The target was a putative CocE/NonD family hydrolase from Corynebacterium epidermidicanis, possibly a single domain of it.

Target sequence: MGPMDQREVEALPEVVVATGEPLTAPASLVGSVDVVFPVSTEDESIDCAVVLRDVAPDGTFLNITEGIIRLSDAQLAGEITVALLPTAHTFLPGHRIRVDIAGAHFPTFARNEKTFTFTVTGPIEIRTREL

Starting nanobody (VHH) sequence: EVQLAESGGGLVEPGGSLRLSCAASGRILRILIFGWGRQAPGKQRELVATITIDGDTRYVDSVKGRFTISRDNAKNTVYLQMNSLKPEDTAVYYCNAIFLDSDGPLRFSWGQGTQVTVSS

This is the structural model for those sequences.
């Protein structure tokens, strides 16, 4: 599985959802999978969860695997890598690969209670590693 | 629909202890991260402690050594044991969760909060 080119990123207050284009050929993930994305945040640290999903043409979906990463100030610059639990799954043609990202923030904004922001600032990549 | 129900707040003297609980109920497949946050009067909400599904904990510096977060995965419940309480700990305490909905997206939710007051 190579890089996934995201056309549309949807941000919710605490959750980012990115869904790829319908696949034209089968895609298999076997073993270790990383989700890689650039992040911008003003918080001192983030606990971040990532879920990989398989979306069928009718809009139903399966949770494939997930991962958690814990970041401090020194690790918040630029691109982060979240290791997902090992899996074995084949996405069928017509299905879409979906990534959900949620962060638990330590917000620092003095004037605005709701501004716990976690911004994915670029493409989300799915990388596989050989066993 | 998911509900987070906090309990265990109250009035306590400086140096005292309280134990907060938060039970999650509803359409939950798995809770990946539980946490506790707090909001003191006139201040912004701050996250105080988190615990992952694997039991890894994190604390803000101001509570390290005094507060302990724990979870019971079988009961979908998170706890915060608060020892050596100080007046600065006075706040509404909110639990939160990042969880998988059984039929929906990954979700993030806060509870309604429970008041902790530390004063003589």
């Amino acid at each position: 599985m190579g890089p996934m080119d995201q056309r549309e990123v949807e941000a919710l207050p605490e959750v980012v959802v990115a869904t790829g284009e319908p696949l034209t050929a089968p895609a298999s993930l076997v073993g270790s999978v990383d989700v890689v994305f650039p992040v911008s945040t003003e918080d001192e640290s983030i606990d971040c969860a990532v879920v990989l999903r398989d979306v069928a043409p009718d809009g139903t979906f399966l949770n494939i695997t997930e991962g958690i990463i814990r970041l401090s100030d020194a690790q918040l610059a630029g691109e982060i890598t979240v290791a997902l639990l090992p899996t074995a799954h084949t996405f069928l043609p017509g299905h879409r690969i979906r990534v959900d990202i949620a962060g638990a923030h330590f917000p620092t904004f003095a004037r605005n209670e709701k501004t716990f922001t976690f911004t994915v600032t670029g493409p989300i990549e799915i990388r596989t590693r050989e066993l | 629909e998911v509900q987070l129900a906090e309990s265990g707040g109250g009035l306590v003297e400086p140096g005292g202890s309280l134990r907060l609980s938060c039970a999650a109920s509803g359409r939950i497949l798995r809770i990946l991260i539980f946490g506790w946050g707090r909001q003191a009067p006139g201040k912004q909400r701050e996250l105080v402690a988190t615990i992952t599904i694997d039991g890894d904990t994190r604390y803000v510096d101001s509570v390290k050594g005094r507060f302990t977060i724990s979870r019971d995965n079988a009961k979908n419940t998170v706890y915060l044991q608060m020892n050596s309480l100080k007046p600065e700990d006075t706040a509404v305490y909110y639990c939160n969760a990042i969880f998988l909905d059984s039929d929906g997206p990954l979700r993030f939710s806060w509870g309604q909060g429970t008041q902790v007051t530390v004063s003589s």

The target's site lay mostly on strands, with a nonpolar patch (Ala49, Val51, Ile68, Ala102), charged residues (Asp47, Glu66, Arg70) and the rings of Phe61 and Phe106. Numbering is sequential along each chain, not by antibody convention. All structures and binding outcomes here were computed rather than measured. Each design was made from, and compared with, the best binder so far, called the reference.

Design 1, Ile98→Tyr + Leu106→Asn + Phe108→Leu, was predicted to bind worse than the starting reference. The original CDR3 side chains had covered the target's Val51, Glu14 and Asp100–Ala104 stretch. No reliable pose emerged, so disrupted nonpolar packing was only a plausible cause.

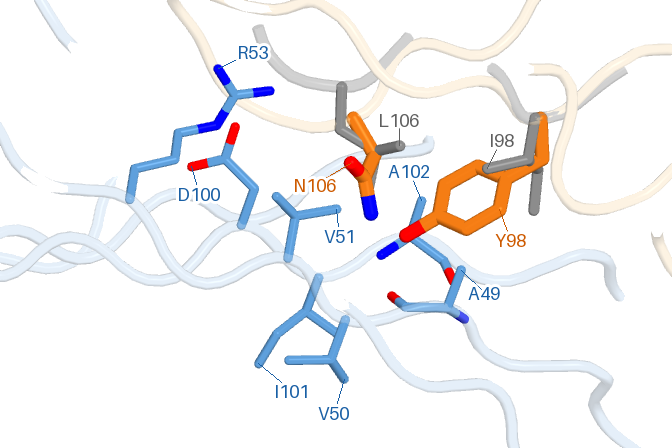
Leu106→Asn and Ile98→Tyr overlaid on the earlier pose near target Val51 and Ala102, with old side chains gray, new ones orange and target residues blue. Each close-up shows one of several predicted models, with close polar atoms joined by dashes; the discussion ignores those that don't recur across predictions.

With Thr52→Tyr + Thr57→Trp, design 2 was expected to underperform the reference. In CDR2, Thr52 had rested on target Ile68 and Arg70, while Thr57 grazed Arg70. The variant could not be placed confidently; two large rings may have crowded this surface.

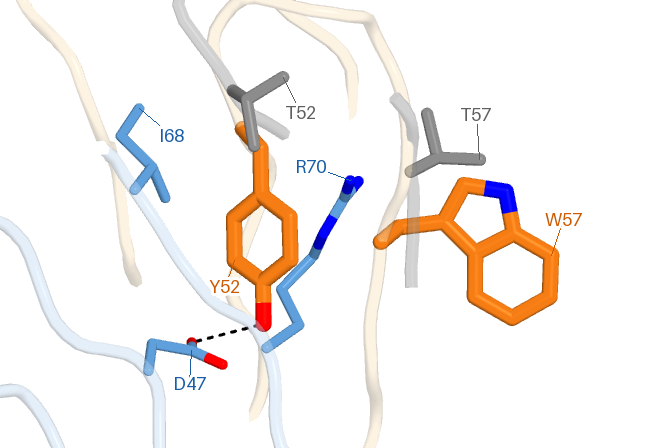
Thr52→Tyr and Thr57→Trp near target Asp47, Ile68 and Arg70.

Design 3, Pro105→Leu + Phe108→Asn, gained predicted affinity. In CDR3, Leu105 packed against target Phe61, which proline had only brushed. Asn108 kept the contact with target Glu14 and hydrogen-bonded to the Gly103 backbone, as a phenyl ring cannot. The backbone of binder Gly104 also gained a bond to target Asn63. Either mutation could have driven the gain, and both were carried forward.

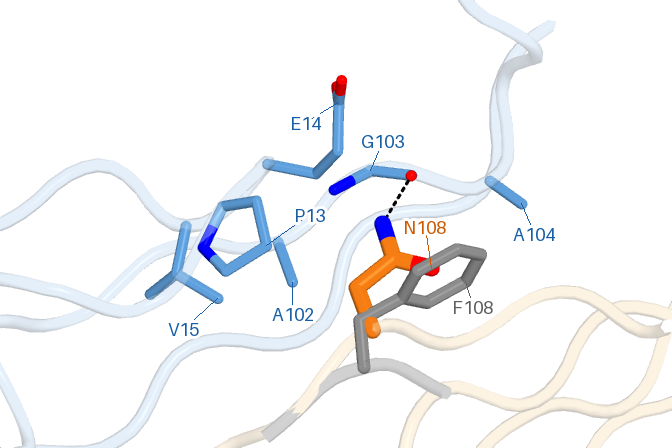
Phe108→Asn near target Glu14 and Gly103.

Design 4, Leu32→Phe, was judged better in computed binding and became the reference. This CDR1 leucine had packed against target Ala49, whereas phenylalanine spanned Ala49, Val51, Glu66 and Ile68. The broad ring probably buried more of the largely nonpolar strand surface.

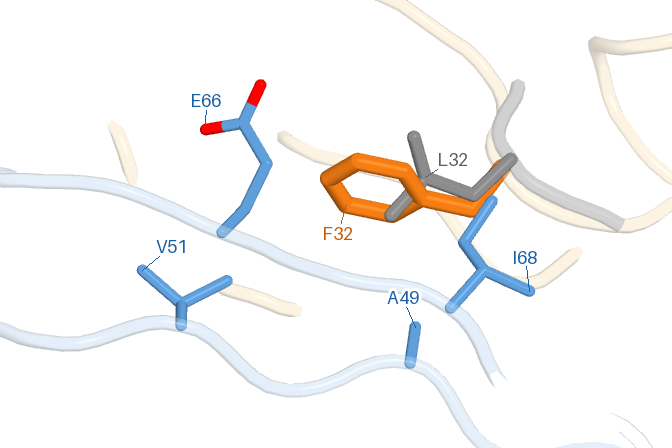
Leu32→Phe near target Ala49, Val51, Glu66 and Ile68.

With Arg30→Gly + Arg58→Tyr + Ile98→Leu, design 5 was expected to fall far below the reference. It removed the salt bridges from CDR1 Arg30 to target Glu66 and from CDR2 Arg58 to target Asp47, and reshaped the side chain over target Ala102–Ala104. No dependable pose showed which loss mattered.

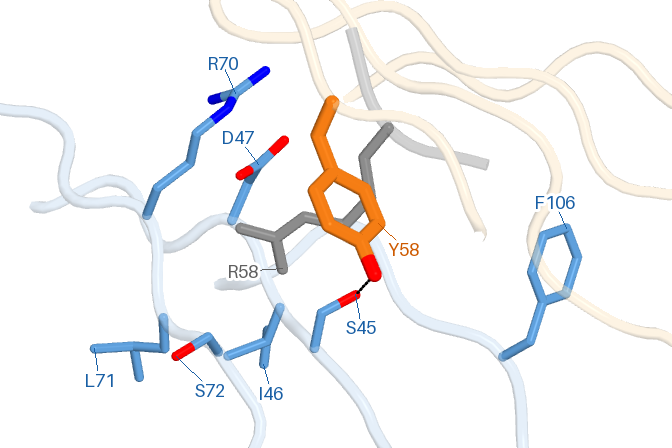
Arg58→Tyr near target Asp47, Arg70 and Phe106.

Design 6, Thr52→Leu + Arg107→His, lost predicted affinity. Leu52 reached target Asp47 and Ile68 as well as threonine's partner, Arg70. CDR3 position 107 only skimmed target Val15 before and after. These contacts did not explain the loss.

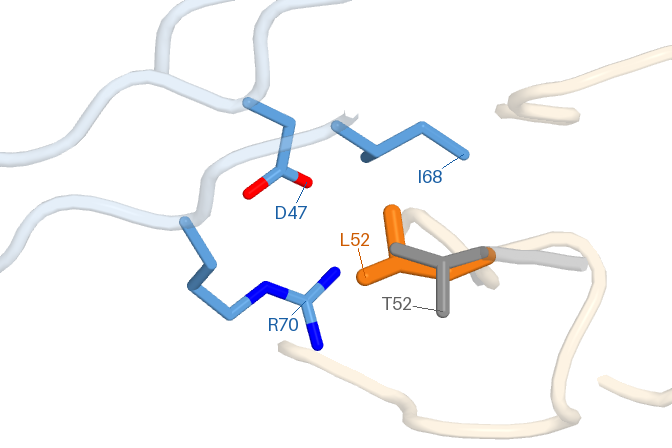
Thr52→Leu near target Asp47, Ile68 and Arg70.

Design 7, Arg58→Asp, was judged far worse in modelled binding. Despite lying near the like-charged target Arg70, arginine had paired with Asp47, bonded to the Ile46 and Leu71 backbones and packed against Arg70 and Phe106. Aspartate offered only a hydrogen bond to target Ser45, and binder Thr52 lost its packing against Arg70. In this background, the short acid apparently could not replace that network.

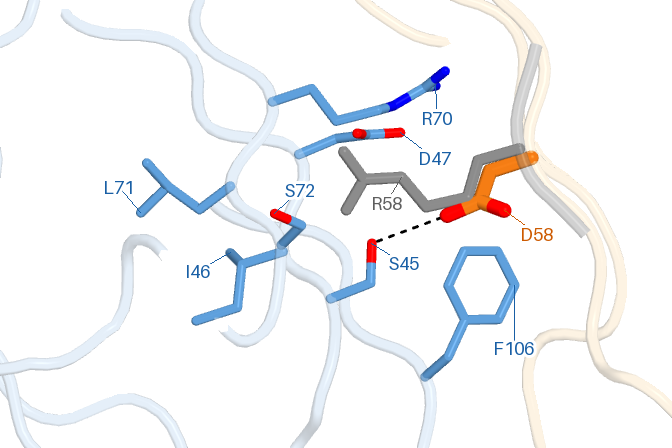
Arg58→Asp near target Ser45, Asp47 and Arg70.

With Arg30→Lys + Ile98→Val + Arg107→Ser, design 8 was predicted to trail the reference badly, and its pose was uncertain. Lysine preserved the charge facing target Glu66, and Arg107 had been peripheral. The smaller valine may have covered target Ala102–Ala104 poorly, though it was not tested alone.

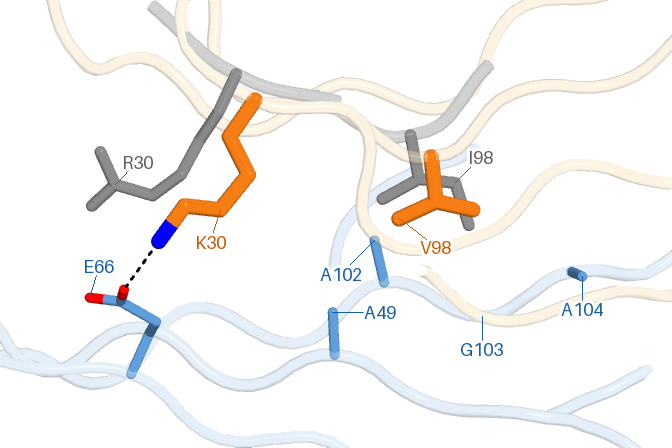
Ile98→Val and Arg30→Lys near target Glu66 and Ala102–Ala104.

Design 9, Arg30→Lys + Phe32→Leu + Leu105→Pro, lost computed affinity. Lys30 kept the salt bridge to target Glu66, but Leu32 gave up target Val51 and Ile68, and Pro105 gave up Phe61. The bond from binder Gly104 to target Asn63 also disappeared. New contacts from binder Leu100 and Leu106 seemingly did not compensate.

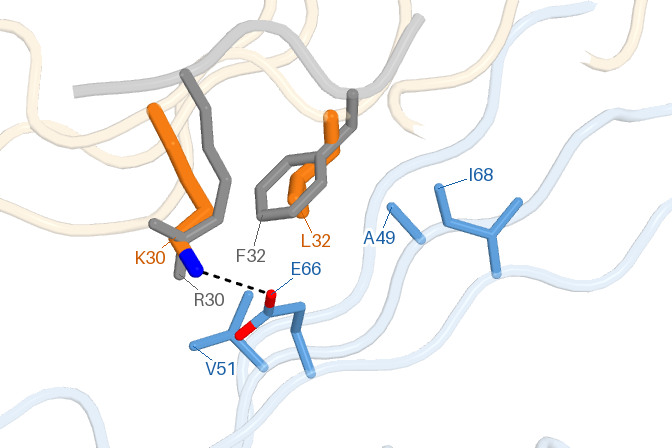
Phe32→Leu and Arg30→Lys near target Val51, Glu66 and Ile68.

Design 10, Arg58→Tyr + Leu100→His + Leu106→Val, was predicted to bind far worse. Leu100 in CDR3 had made only glancing contacts, so losing the Arg58 network or shortening Leu106 against target Val51 and Ile101 seemed likelier causes. There was no trustworthy pose to check.

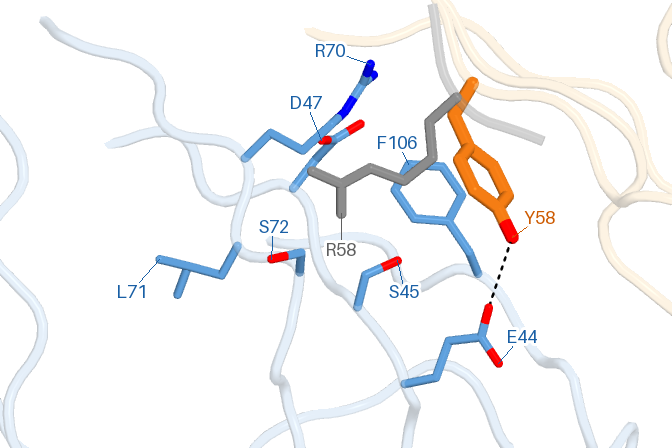
Arg58→Tyr near target Ser45, Asp47 and Arg70.

With Ile53→Leu + Arg58→Pro, design 11 was expected to underperform by a wide margin, and no clear binding mode emerged. Ile53 in CDR2 had hardly reached target Ile68. Proline removed the charge that paired with target Asp47 and may also have distorted the binder's backbone.

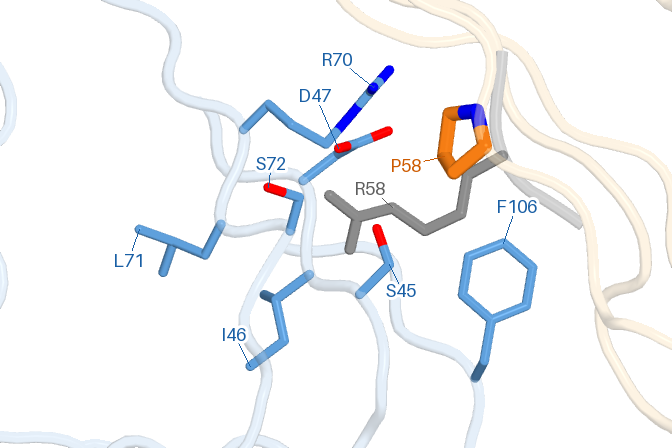
Arg58→Pro near target Asp47, Arg70 and Leu71.

Design 12, Phe32→Ala + Gly104→His, dropped steeply in predicted affinity and could not be positioned reliably. Alanine removed the ring covering the target's nonpolar patch. Gly104 had bonded through its backbone to target Arg53 and Asn63, a close approach that a side chain might obstruct.

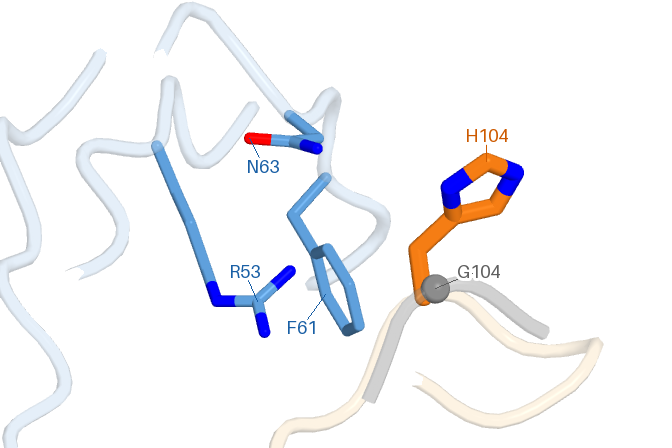
Gly104→His near target Arg53, Phe61 and Asn63.

Design 13, Arg30→Lys + Thr52→Leu + Arg58→Asp, was judged better in computed binding, and all three mutations entered the reference. Lys30 held the salt bridge to target Glu66, and Leu52 extended its packing from target Arg70 to Asp47 and Ile68. Asp58 lost arginine's polar bonds but lay against target Arg70 and Phe106.

Each mutation had previously appeared in a losing design, and Asp58 alone had fared far worse. Perhaps leucine supplied packing that let the binder benefit from removing a positive charge beside target Arg70, although a contribution from Lys30 could not be excluded.

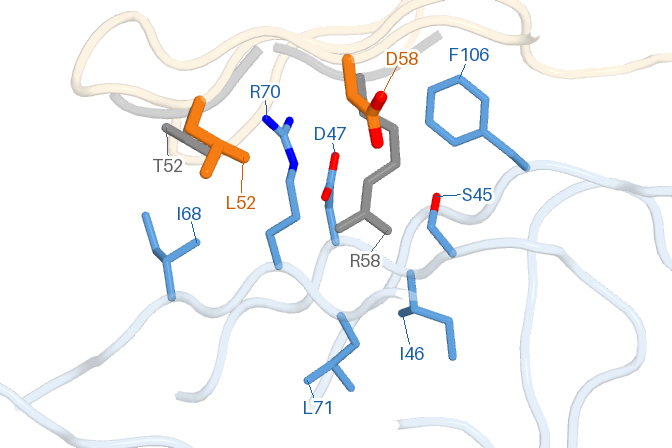
Arg58→Asp and Thr52→Leu near target Asp47, Ile68, Arg70 and Phe106.

With Thr50→Leu, design 14 was expected to bind far more weakly than the new reference. Thr50 in CDR2 had hydrogen-bonded to target Asp47 and Arg70 and touched Phe106. The variant's placement was unresolved, but leucine is bulkier and lacks a hydroxyl, so it probably suited this charged spot poorly.

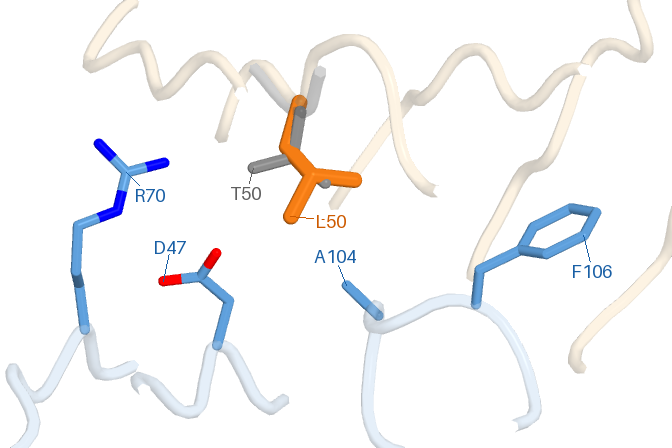
Thr50→Leu near target Asp47, Arg70 and Phe106.

Design 15, Leu52→Thr + Arg107→Tyr, lost much predicted affinity and gave no convincing pose. Arg107 had scarcely met target Val15, whereas Leu52 had covered target Asp47, Ile68 and Arg70. The result fitted the idea that Asp58 needed Leu52, though tyrosine may also have interfered.

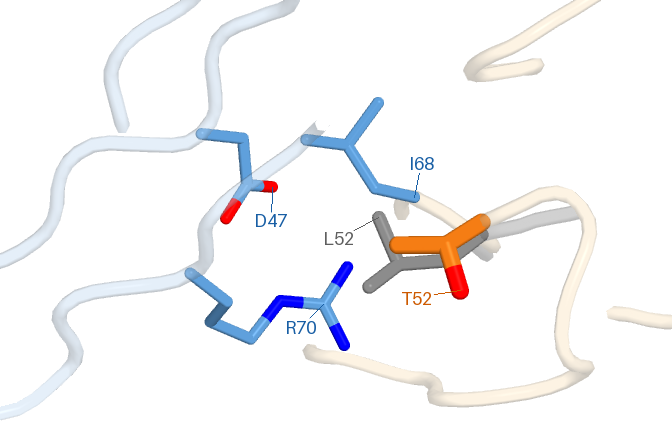
Leu52→Thr near target Asp47, Ile68 and Arg70.

Design 16, Phe32→Leu + Leu52→Thr + Asp58→Arg, was judged far worse in modelled binding. Leu32 merely brushed the patch that the ring had covered, and Thr52 retained only target Ile68. Arg58 regained its salt bridge to target Asp47 but returned positive charge beside Arg70, which lost its salt bridge to binder Asp56. These losses apparently outweighed new contacts from binder Ile33 and Trp110.

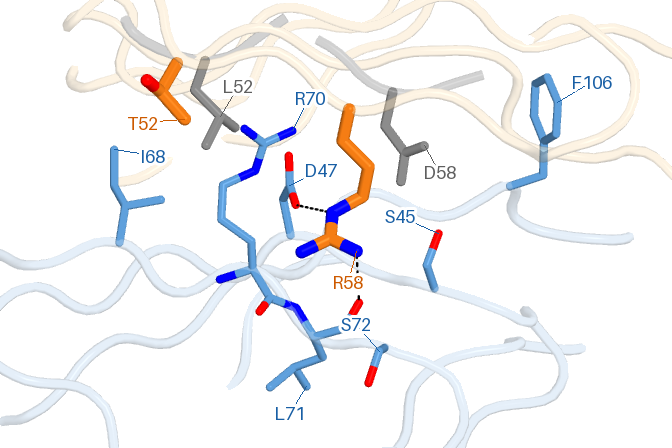
Asp58→Arg and Leu52→Thr near target Asp47, Ile68 and Arg70.

With Leu106→Val, design 17 was predicted to fall far short of the reference. Leu106 had nestled among target Val15, Val51, Asp100, Ile101 and Ala102. No firm pose was obtained, but this lone mutation suggested that leucine's reach and shape mattered beyond being nonpolar.

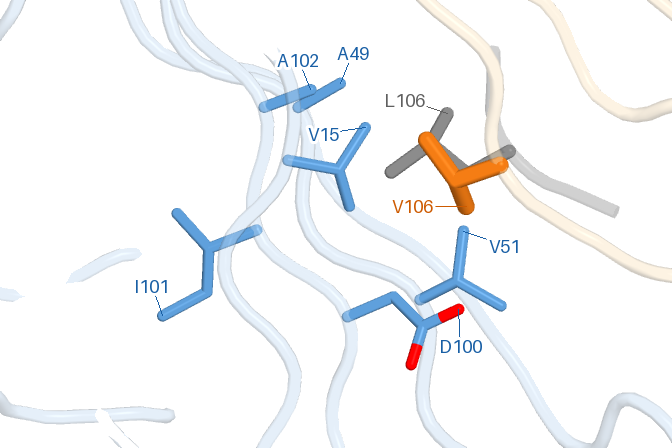
Leu106→Val near target Val15, Val51 and Ile101.

Design 18, Ile33→Tyr + Asn108→Thr, suffered a large loss of computed affinity. In CDR1, Tyr33 kept target Asp47 but traded Cys48 for Ala104. Thr108 still touched target Glu14 but lost the bond to Gly103. Binder Phe32 and Leu47 also came away from target Ile68 and Ala104, respectively, suggesting that tyrosine may have displaced its neighbours.

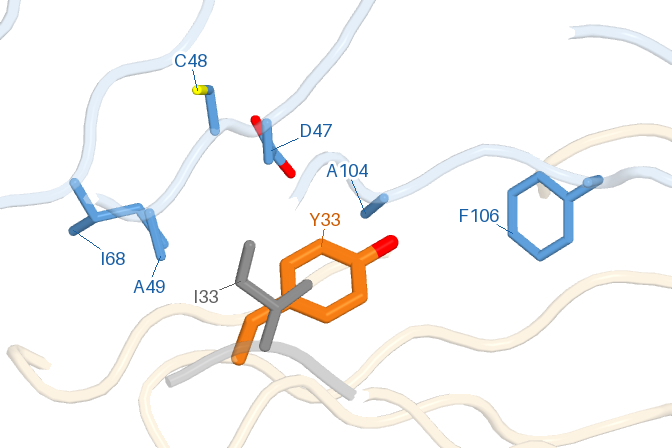
Ile33→Tyr near target Asp47, Cys48 and Ala104.

Design 13 was the best overall, carrying Arg30→Lys + Leu32→Phe + Thr52→Leu + Arg58→Asp + Pro105→Leu + Phe108→Asn. It was predicted to bind far better than the start, with moderate confidence in its modelled interface.

Final sequence: EVQLAESGGGLVEPGGSLRLSCAASGRILKIFIFGWGRQAPGKQRELVATILIDGDTDYVDSVKGRFTISRDNAKNTVYLQMNSLKPEDTAVYYCNAIFLDSDGLLRNSWGQGTQVTVSS

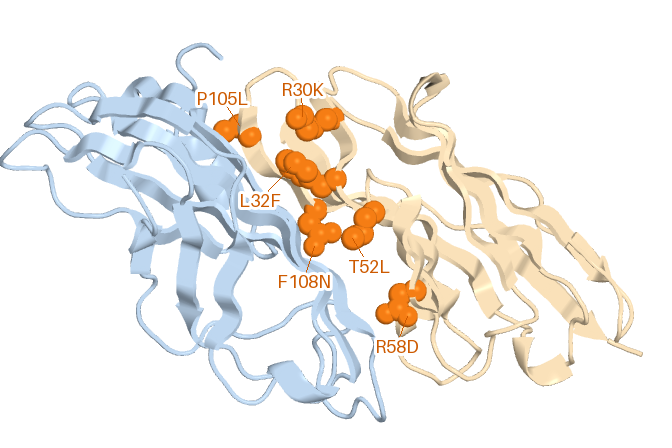
The final complex, with the target pale blue, the binder pale orange and side chains that differ from the start as orange spheres.

The predictions favored well-fitted nonpolar side chains across the target's strands: binder Phe32 over Ala49, Val51 and Ile68, binder Leu106 against Val51 and Ile101, and, on evidence from combined mutations, Ile33, Ile98 and Leu105. Preferred polar contacts came from Thr50 at target Asp47 and Arg70, a positive residue at position 30 facing target Glu66, and Asn108 at the target's Gly103 backbone. Beside target Arg70, Asp58 was favored only together with Leu52 and Lys30, so these are best carried as a set. The predictions argued against shrinking binder positions 32 or 106 and against replacing the hydroxyl at 50 with nonpolar bulk. Less directly, they disfavored rings at 33, 52, 58, 98 or 104.